A protein surface that mixes nonpolar side chains, exposed backbone and charges of both signs poses an awkward chemical problem. A binder has to cover the greasy parts while giving the polar groups partners to replace the water they lose. The site here, on bacterial cyclic pyranopterin monophosphate synthase, was such a surface, and the binder was a helical miniprotein of 73 residues.

Target sequence: MKKNLSHINETGKAEMVDVGSKPDQYRQATASGIIRLSPETIQLIVRNQIKKGDVLTVAEIAGIQAAKQTPNLIPLCHTLLLNKVKIETSIIKSGVEVTSIVKSQGKTGVEMEALMGVSVALLTVYDMCKSVDKNMVIGQVKLVEKTKKDI

Starting binder: GVEEFERAGEEIARRPATLEESQRARVEFYDRYLAALDAAGDDEEELEALVRAERKVQREFSANVKRILREQQ

This is the structural model for those sequences.
């Protein structure tokens, strides 16, 4: 059990929620987002002609790493043991769509991990393509679903 | 249809024995896929089915690359 954290105090300072008495559950979250790319940039990606490497693979790896680092970056998130982090990329007509599935067995949900994975994967596509595409737009980053299930 | 497109794509993804062959196969698949997306126009059902097929084929490419790397160690 993590160290005790209390509610926001009378001065409005942020505090982590105490979850120590909650039962463990199977927890899953799915998130998605899109980066809009030019058709020319999409061609470069699929032909492996982006100088920094295989855009989709690197973005997926970055998203997995980011999901694991979420409590280090989002201050009030609890540290969780993640059972699965899956980051998938797809080419769509307007660019690249990223989806995430994150699973854990624990006391809090994994929606922030799912969102973080998608977000950093999209930023990675942006970074790898920024020299060849000057009009990229990241958007539609959203939680698609979260579930919890008794063990 | 999309099912035949998916099966053809999975076969393209499974054939390579080297990383170089896998990259050429990936280009072949994505040329077909981008053409199919363009041909589908605004048909949202067909577009969704094509994206699902692309995801399955992408998984086959990844699985085959992992196999190639294991065999070359």
């Amino acid at each position: 059990m993590k160290k005790n954290l209390s509610h926001i105090n009378e001065t409005g300072k942020a505090e982590m929620v105490d979850v120590g008495s909650k039962p463990d559950q199977y927890r899953q979250a799915t998130a998605s987002g899109i980066i809009r790319l030019s058709p020319e940039t999409i061609q470069l990606i699929v032909r492996n002609q982006i100088k920094k490497g295989d855009v989709l693979t690197v973005a997926e790896i970055a998203g997995i790493q980011a999901a694991k680092q979420t409590p280090n970056l989002i201050p009030l998130c609890h540290t969780l043991l993640l059972n699965k982090v899956k980051i998938e990329t797809s080419i769509i007509k307007s660019g690249v769509e990223v989806t995430s599935i994150v699973k854990s067995q624990g006391k809090t949900g994994v929606e922030m991990e799912a969102l973080m994975g998608v977000s950093v994967a999209l930023l990675t596509v942006y970074d790898m393509c920024k020299s060849v595409d000057k009009n990229m737009v990241i958007g539609q980053v959203k939680l698609v679903e979260k579930t919890k299930k008794d063990i | 249809g999309v099912e035949e497109f998916e099966r053809a794509g999975e076969e393209i993804a499974r054939r390579p024995a080297t990383l170089e062959e896998s990259q050429r196969a990936r280009v072949e698949f994505y040329d077909r896929y981008l053409a199919a997306l363009d041909a589908a126009g605004d048909d949202e059902e067909e577009l969704e089915a094509l994206v699902r097929a692309e995801r399955k084929v992408q998984r086959e490419f990844s699985a085959n690359v992992k196999r190639i790397l294991r065999e070359q160690q």

All structures and binding outcomes below were predicted by a model, and experiments might tell a different story.

At the start, the binder's second helix lay against target V46, R47 and I91, while its third helix ran along the target strand carrying E88, T89 and S90. Each round made one or more swaps in the parent sequence, the best design up to that point, and was judged against it.

## Round 1: E54→W

The swap E54→W, in the binder's third helix, was predicted to bind worse and was dropped. The glutamate had hydrogen-bonded to target S90. Tryptophan lay against target L56, T89 and S90 without that bond, and binder Q58 lost its hydrogen bond to the T89 backbone. Binder Q23 and Y30 also lost contacts, suggesting that the bulky ring disturbed the wider fit.

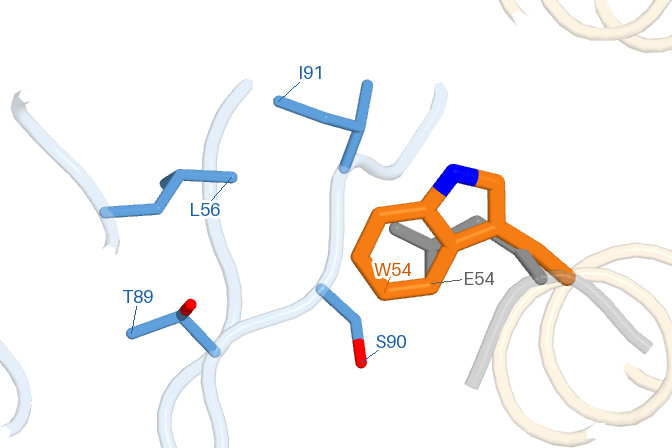
E54→W near target L56, T89, S90 and I91, with the old side chain in gray, the new one in orange and target residues in blue. The close-ups each come from a single predicted structure, whose polar contacts are dashed; the discussion ignores those that don't recur across predictions.

## Round 2: S62→R

With S62→R, farther along the third helix, the design was expected to be a stronger binder. Serine had no lasting partner, whereas arginine hydrogen-bonded to target T57 and formed a salt bridge with target E60, probably helped by its reach and positive charge. Elsewhere, binder R26 engaged target D54 and the backbone of I45 and V46, although some contacts lapsed, including binder E54's bond to S90. This variant became the parent sequence.

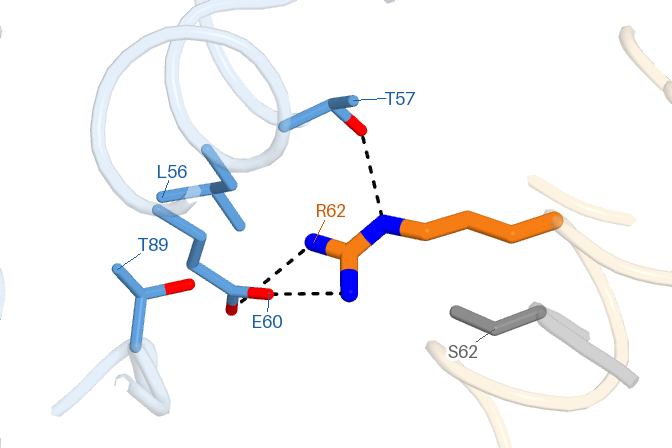
S62→R with target L56, T57, E60 and T89.

## Round 3: D31→N + L37→N

Together, D31→N + L37→N in the second helix were predicted to make the design bind far worse. Binder D31 had formed a salt bridge with target R47, and L37 had rested on target I92. The variant could not be placed reliably on the target and was discarded. A charge and a nonpolar contact were removed at once, so this round could not apportion the blame.

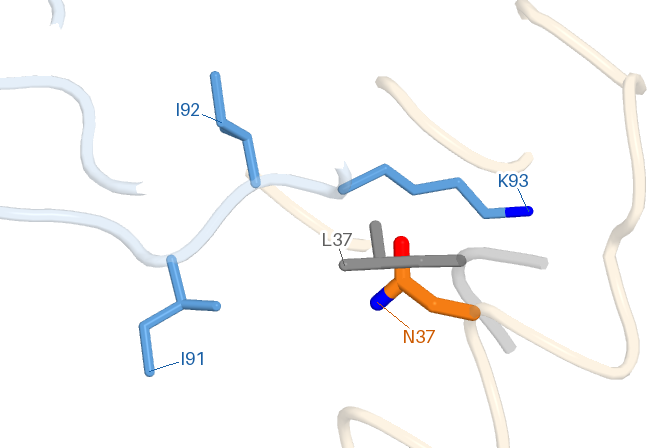
L37→N with target I91, I92 and K93.

## Round 4: G41→L

G41→L, in the loop between the second and third helices, gave a design expected to be a weaker binder, so glycine stayed. The backbone hydrogen bond to target K93 survived, leaving the result unexplained by contacts. Glycine may have allowed a loop shape that leucine adopted less easily.

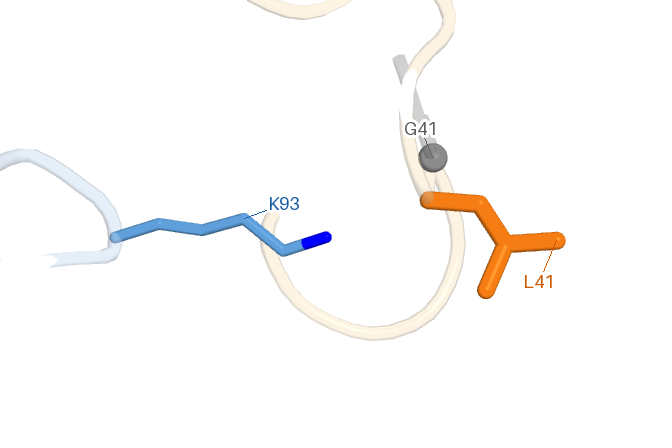
G41→L beside target K93.

## Round 5: V51→T

The third-helix variant V51→T was predicted to bind better and was carried forward. Valine and threonine alike only grazed target S90, I91 and I92. Nearby, binder E54 regained its hydrogen bond to S90 and gave up contact with I91. Any benefit from the similarly shaped but more polar threonine may therefore have been indirect.

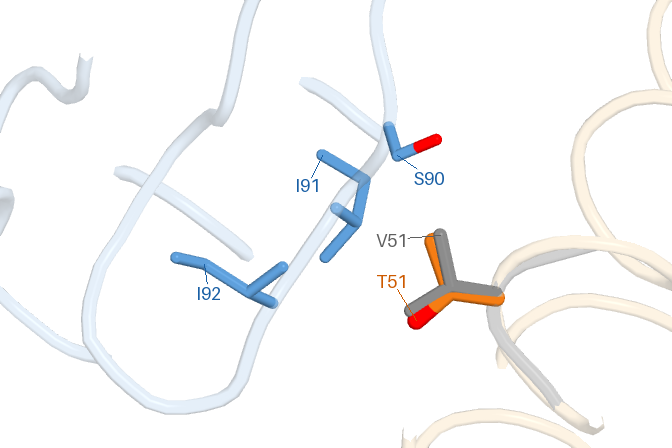
V51→T with target S90, I91 and I92.

## Round 6: D31→Y + L47→V

A much weaker binder was expected from D31→Y + L47→V, and neither swap was kept. Tyrosine removed the charge that had paired with target R47, while valine shortened a third-helix residue that had merely brushed target K93. No dependable bound arrangement emerged. The lost charge seemed the likelier cause, but the pairing left that unproven.

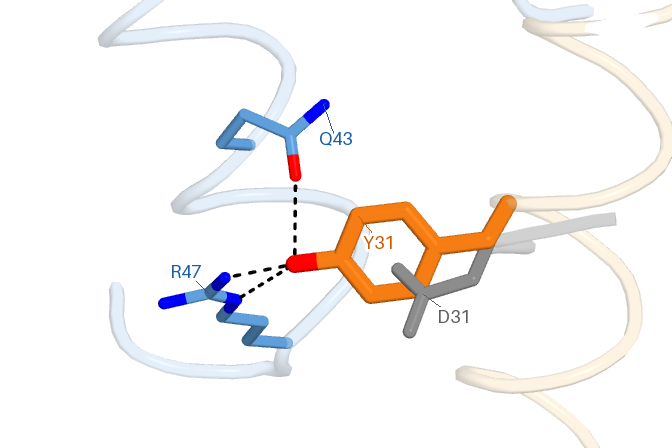
D31→Y with target Q43 and R47.

## Round 7: Y30→F

Y30→F, which removed a hydroxyl from the second helix, was predicted to bind worse. The ring still covered target V46 and I91, but binder R26 lost its hydrogen bonds to the target backbone at I45 and V46, and binder R55 came away from target E88. The hydroxyl had no bond of its own to the target, so it may have helped position its neighbours. Tyrosine was retained.

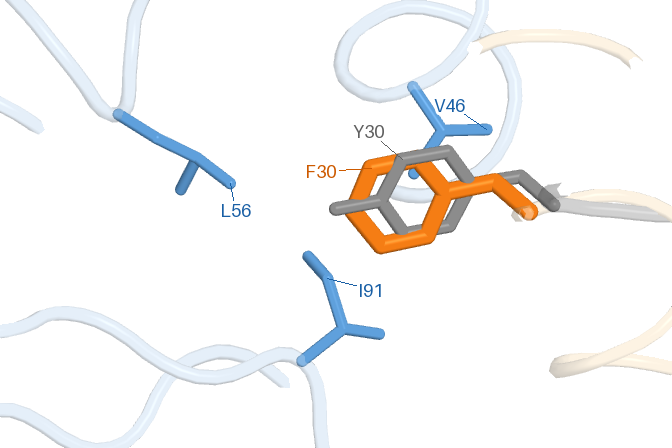
Y30→F with target V46, L56 and I91.

## Round 8: E54→Q

The design carrying E54→Q was expected to be a weaker binder and was set aside. Glutamine, whose amide can donate hydrogen bonds, traded the glutamate's bond to target S90 for one to the I91 backbone. Binder R26 again lost its bonds to the target backbone, and R55 its contact with target E88. The new bond apparently did not repay those losses.

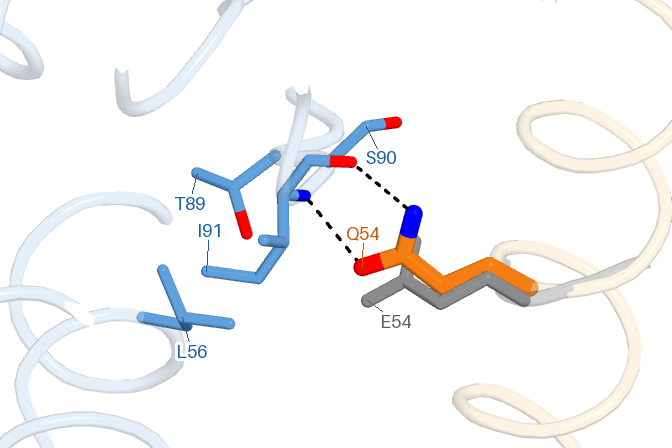
E54→Q with target L56, T89, S90 and I91.

## Round 9: R55→A

After R55→A in the third helix, the design was predicted to bind worse. Arginine had lain along target E88 and hydrogen-bonded to S90, which alanine scarcely reached. Binder R62 also stopped resting on target T57, while binder L47 gained contact with target K93. The long, positive side chain seemed better suited to this acidic stretch, and it stayed.

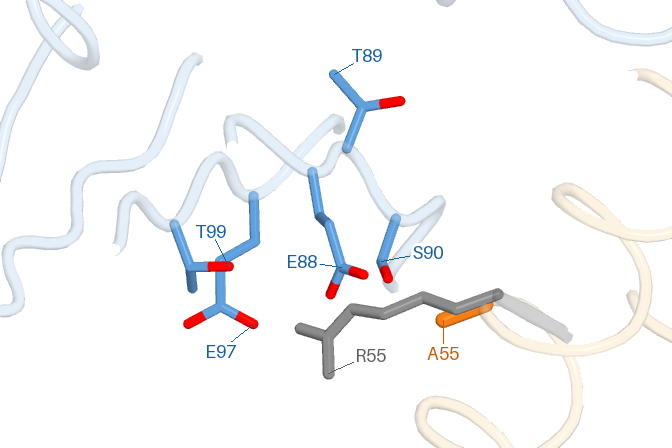
R55→A with target E88, T89, S90, E97 and T99.

## Round 10: D31→T

On its own, D31→T was predicted to bind far worse and was rejected. The salt bridge to target R47 vanished, threonine found no stable replacement, and binder R26 and R62 lost some contact too. This swap isolated position 31, supporting the inference that losing its negative charge had also mattered in rounds 3 and 6.

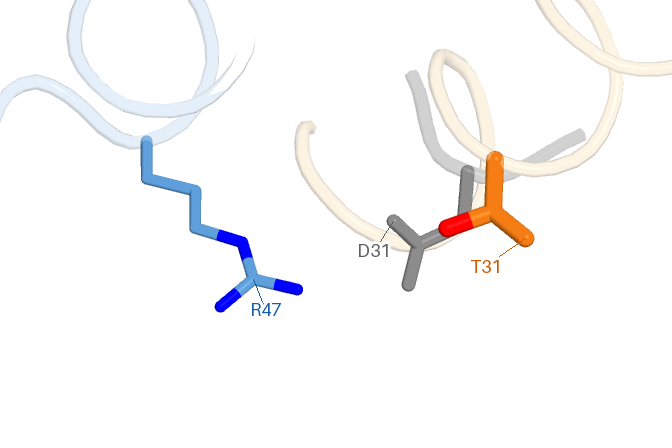
D31→T beside target R47.

## Round 11: E54→Q + F61→H

Combining E54→Q + F61→H in the third helix gave a design expected to be a stronger binder, and it became the parent sequence. Q54 again exchanged the bond to target S90 for one to the I91 backbone. Phenylalanine had made no lasting contact, but histidine hydrogen-bonded to target D54. Binder Q58 switched from the T89 backbone to target T57 and E60, Q23 returned to target N48, and R26 lost its bonds to the target backbone.

Round 8 had made E54→Q alone in the same parent sequence, so adding histidine accounted for the reversal, plausibly by giving an acidic target group a polar partner. Whether it would have helped without Q54 was not tested.

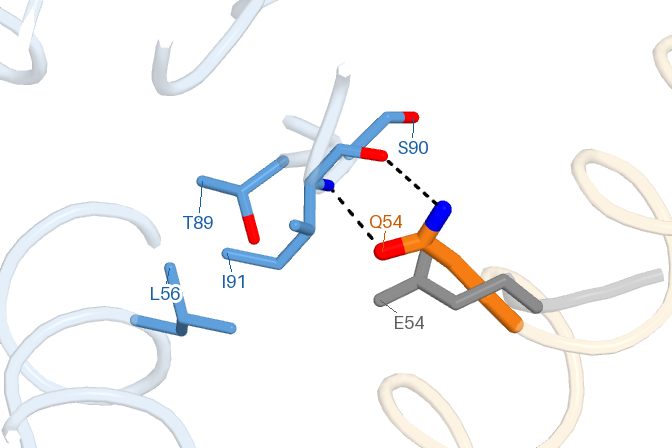
E54→Q with target L56, T89, S90 and I91.

## Round 12: E60→H

Swapping the binder's own glutamate, E60→H, left predicted binding about the same. Neither side chain at this third-helix position held a steady contact with the target, which probably explained the indifference. The parent sequence was unchanged.

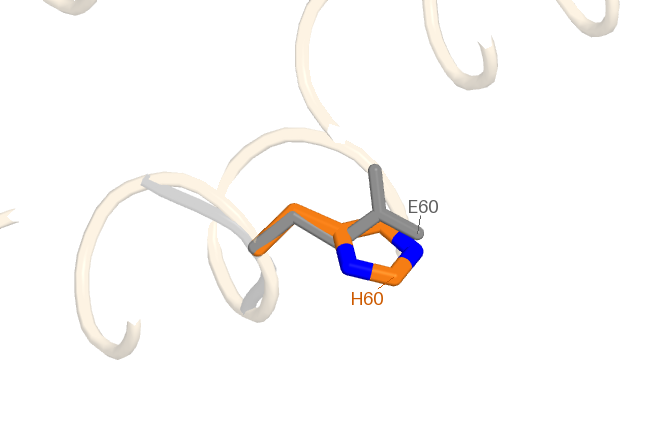
Binder E60→H, with no target residue near enough to be drawn.

## Round 13: Y30→I

Y30→I was expected to make a much weaker binder and was not kept. Tyrosine had spanned target V46 and I91, whereas the isoleucine variant had no trustworthy placement. Taken with round 7, this suggested that nonpolar character was not enough: the flat ring seemed to matter most, with the hydroxyl adding something further.

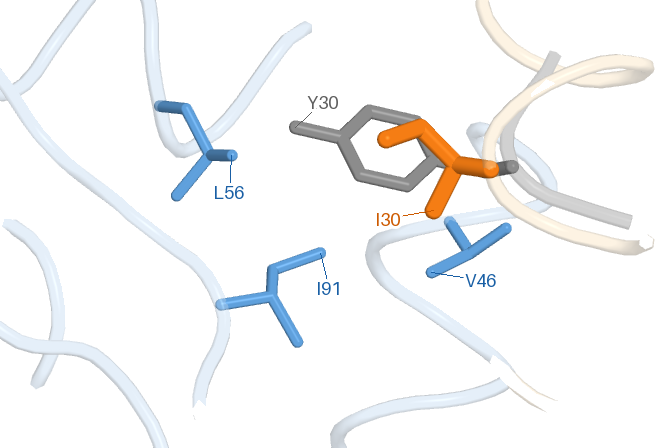
Y30→I with target V46, L56 and I91.

## Round 14: R55→H

The R55→H variant was predicted to bind worse, so arginine remained. Histidine preserved the contact with target E88 and the hydrogen bond to S90, so the contacts offered no explanation. Like alanine, however, histidine is shorter than arginine and usually uncharged, which fitted a preference for positive charge near target E88 and E97.

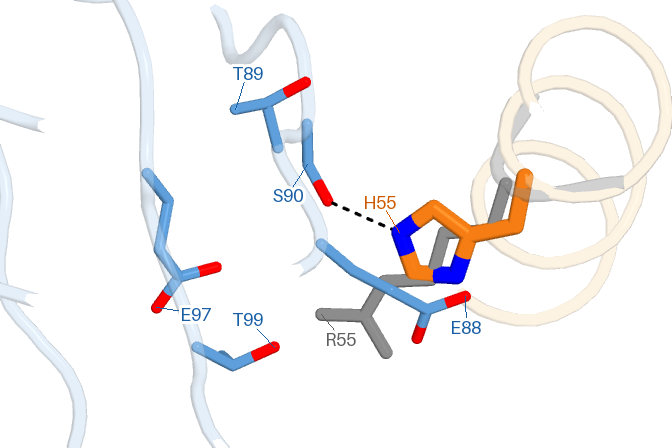
R55→H with target E88, T89, S90, E97 and T99.

## Round 15: Q58→N

With Q58→N in the third helix, the design was predicted to bind about as well as the parent sequence, which stood. Glutamine had hydrogen-bonded to target T57 and E60, and the shorter asparagine bonded to the T89 backbone instead. An amide here could apparently use either the target's helix or its strand.

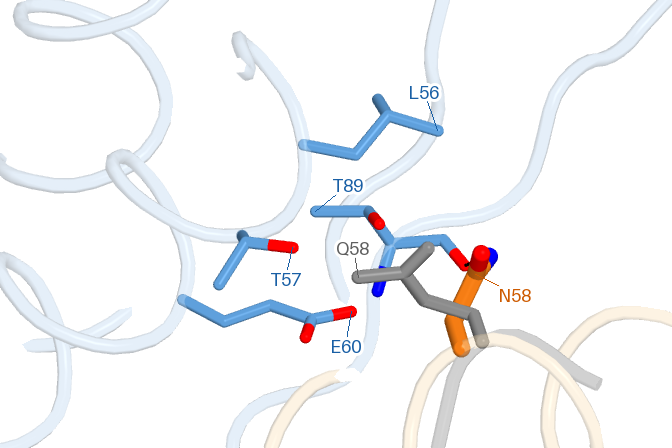
Q58→N with target L56, T57, E60 and T89.

## Round 16: Q58→H

Q58→H was predicted to bind far worse and was discarded. Histidine kept a hydrogen bond to target E60 and lay against L56 and T57, but no longer bonded to T57. Binder H61 lost its bond to target D54 and R62 its close packing with target E60, although R55 gained a salt bridge to target E88. The rigid ring may have unsettled neighbours that either amide had accommodated.

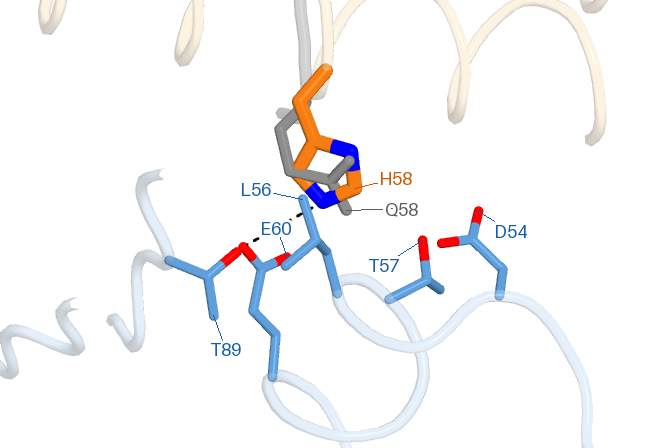
Q58→H with target D54, L56, T57, E60 and T89.

## Round 17: Q54→M + H61→F

The pair Q54→M + H61→F was expected to yield a far weaker binder, and the parent sequence stayed. The new side chains lacked the polar groups that had bonded to the target's I91 backbone and D54, and no reliable complex was obtained. Losing those bonds was a plausible cause, though the share of each swap was unknown.

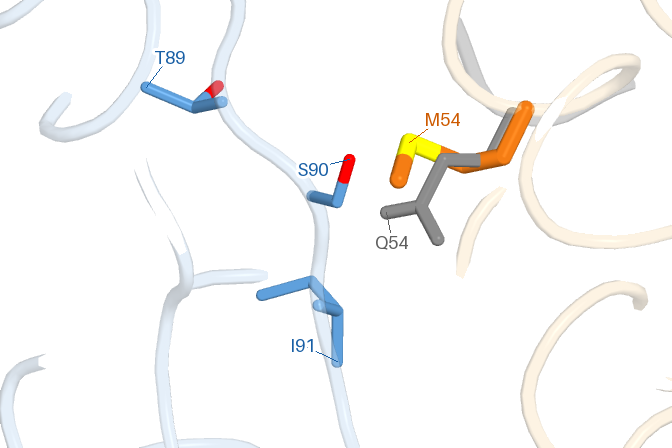
Q54→M, with the variant laid onto the earlier design's pose, near target T89, S90 and I91.

## Round 18: Q54→Y

With Q54→Y, the design was predicted to bind far worse, and glutamine was kept. It had fitted against target S90 and I91 and bonded to the I91 backbone, while the tyrosine variant's placement was too uncertain to interpret. Alongside the tryptophan of round 1, this suggested that large rings fitted poorly beside the strand.

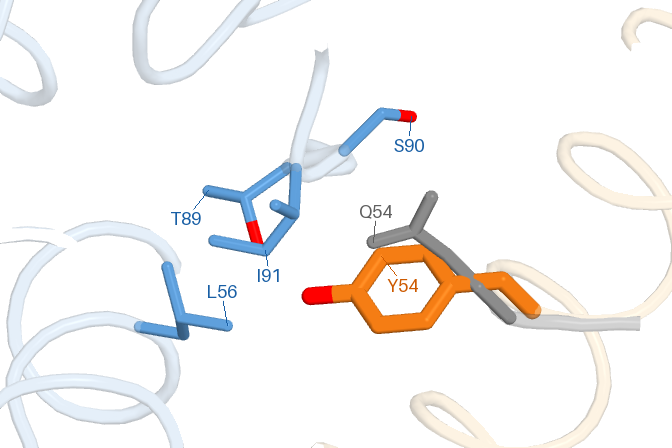
Q54→Y, with the variant laid onto the earlier design's pose, near target L56, T89, S90 and I91.

## What the target asked of a binder

The best design came from round 11 and carried V51→T + E54→Q + F61→H + S62→R. It was predicted to bind far better than the starting design, and its interface was modelled with confidence.

Final binder: GVEEFERAGEEIARRPATLEESQRARVEFYDRYLAALDAAGDDEEELEALTRAQRKVQREHRANVKRILREQQ

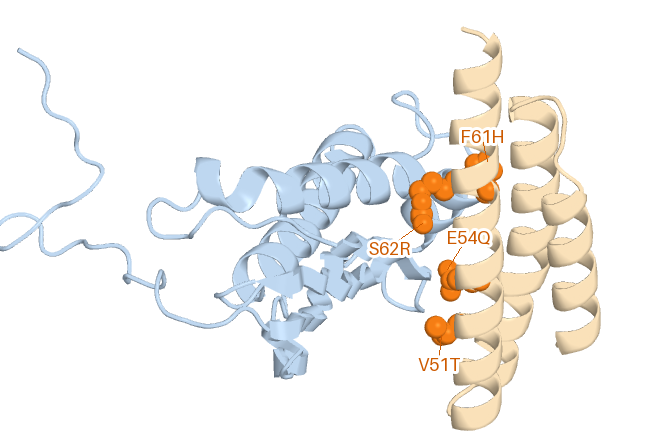
The whole final complex, with the target in pale blue, the binder in pale orange and side chains that differ from the start as orange spheres.

On the binder's second helix, the predictions favored an acid at position 31 facing target R47 and a tyrosine at 30 over target V46 and I91. Binder Y33 and L37 covered the target from I91 to K93, though neither was tested alone. In the following loop, glycine was preferred to leucine at 41.

Along the third helix, they favored polar side chains matched to nearby target groups: arginine at 55 and 62 facing target E88 and E60, an amide at 58, and histidine at 61 for target D54. Glutamine at 54 was favored only in company with that histidine. Threonine was preferred to valine at 51, while binder position 60 tolerated the one swap tried.

The changes to avoid, according to the predictions, were removing the charge at 31 or 55, replacing the tyrosine at 30, and putting rings at 54 or 58.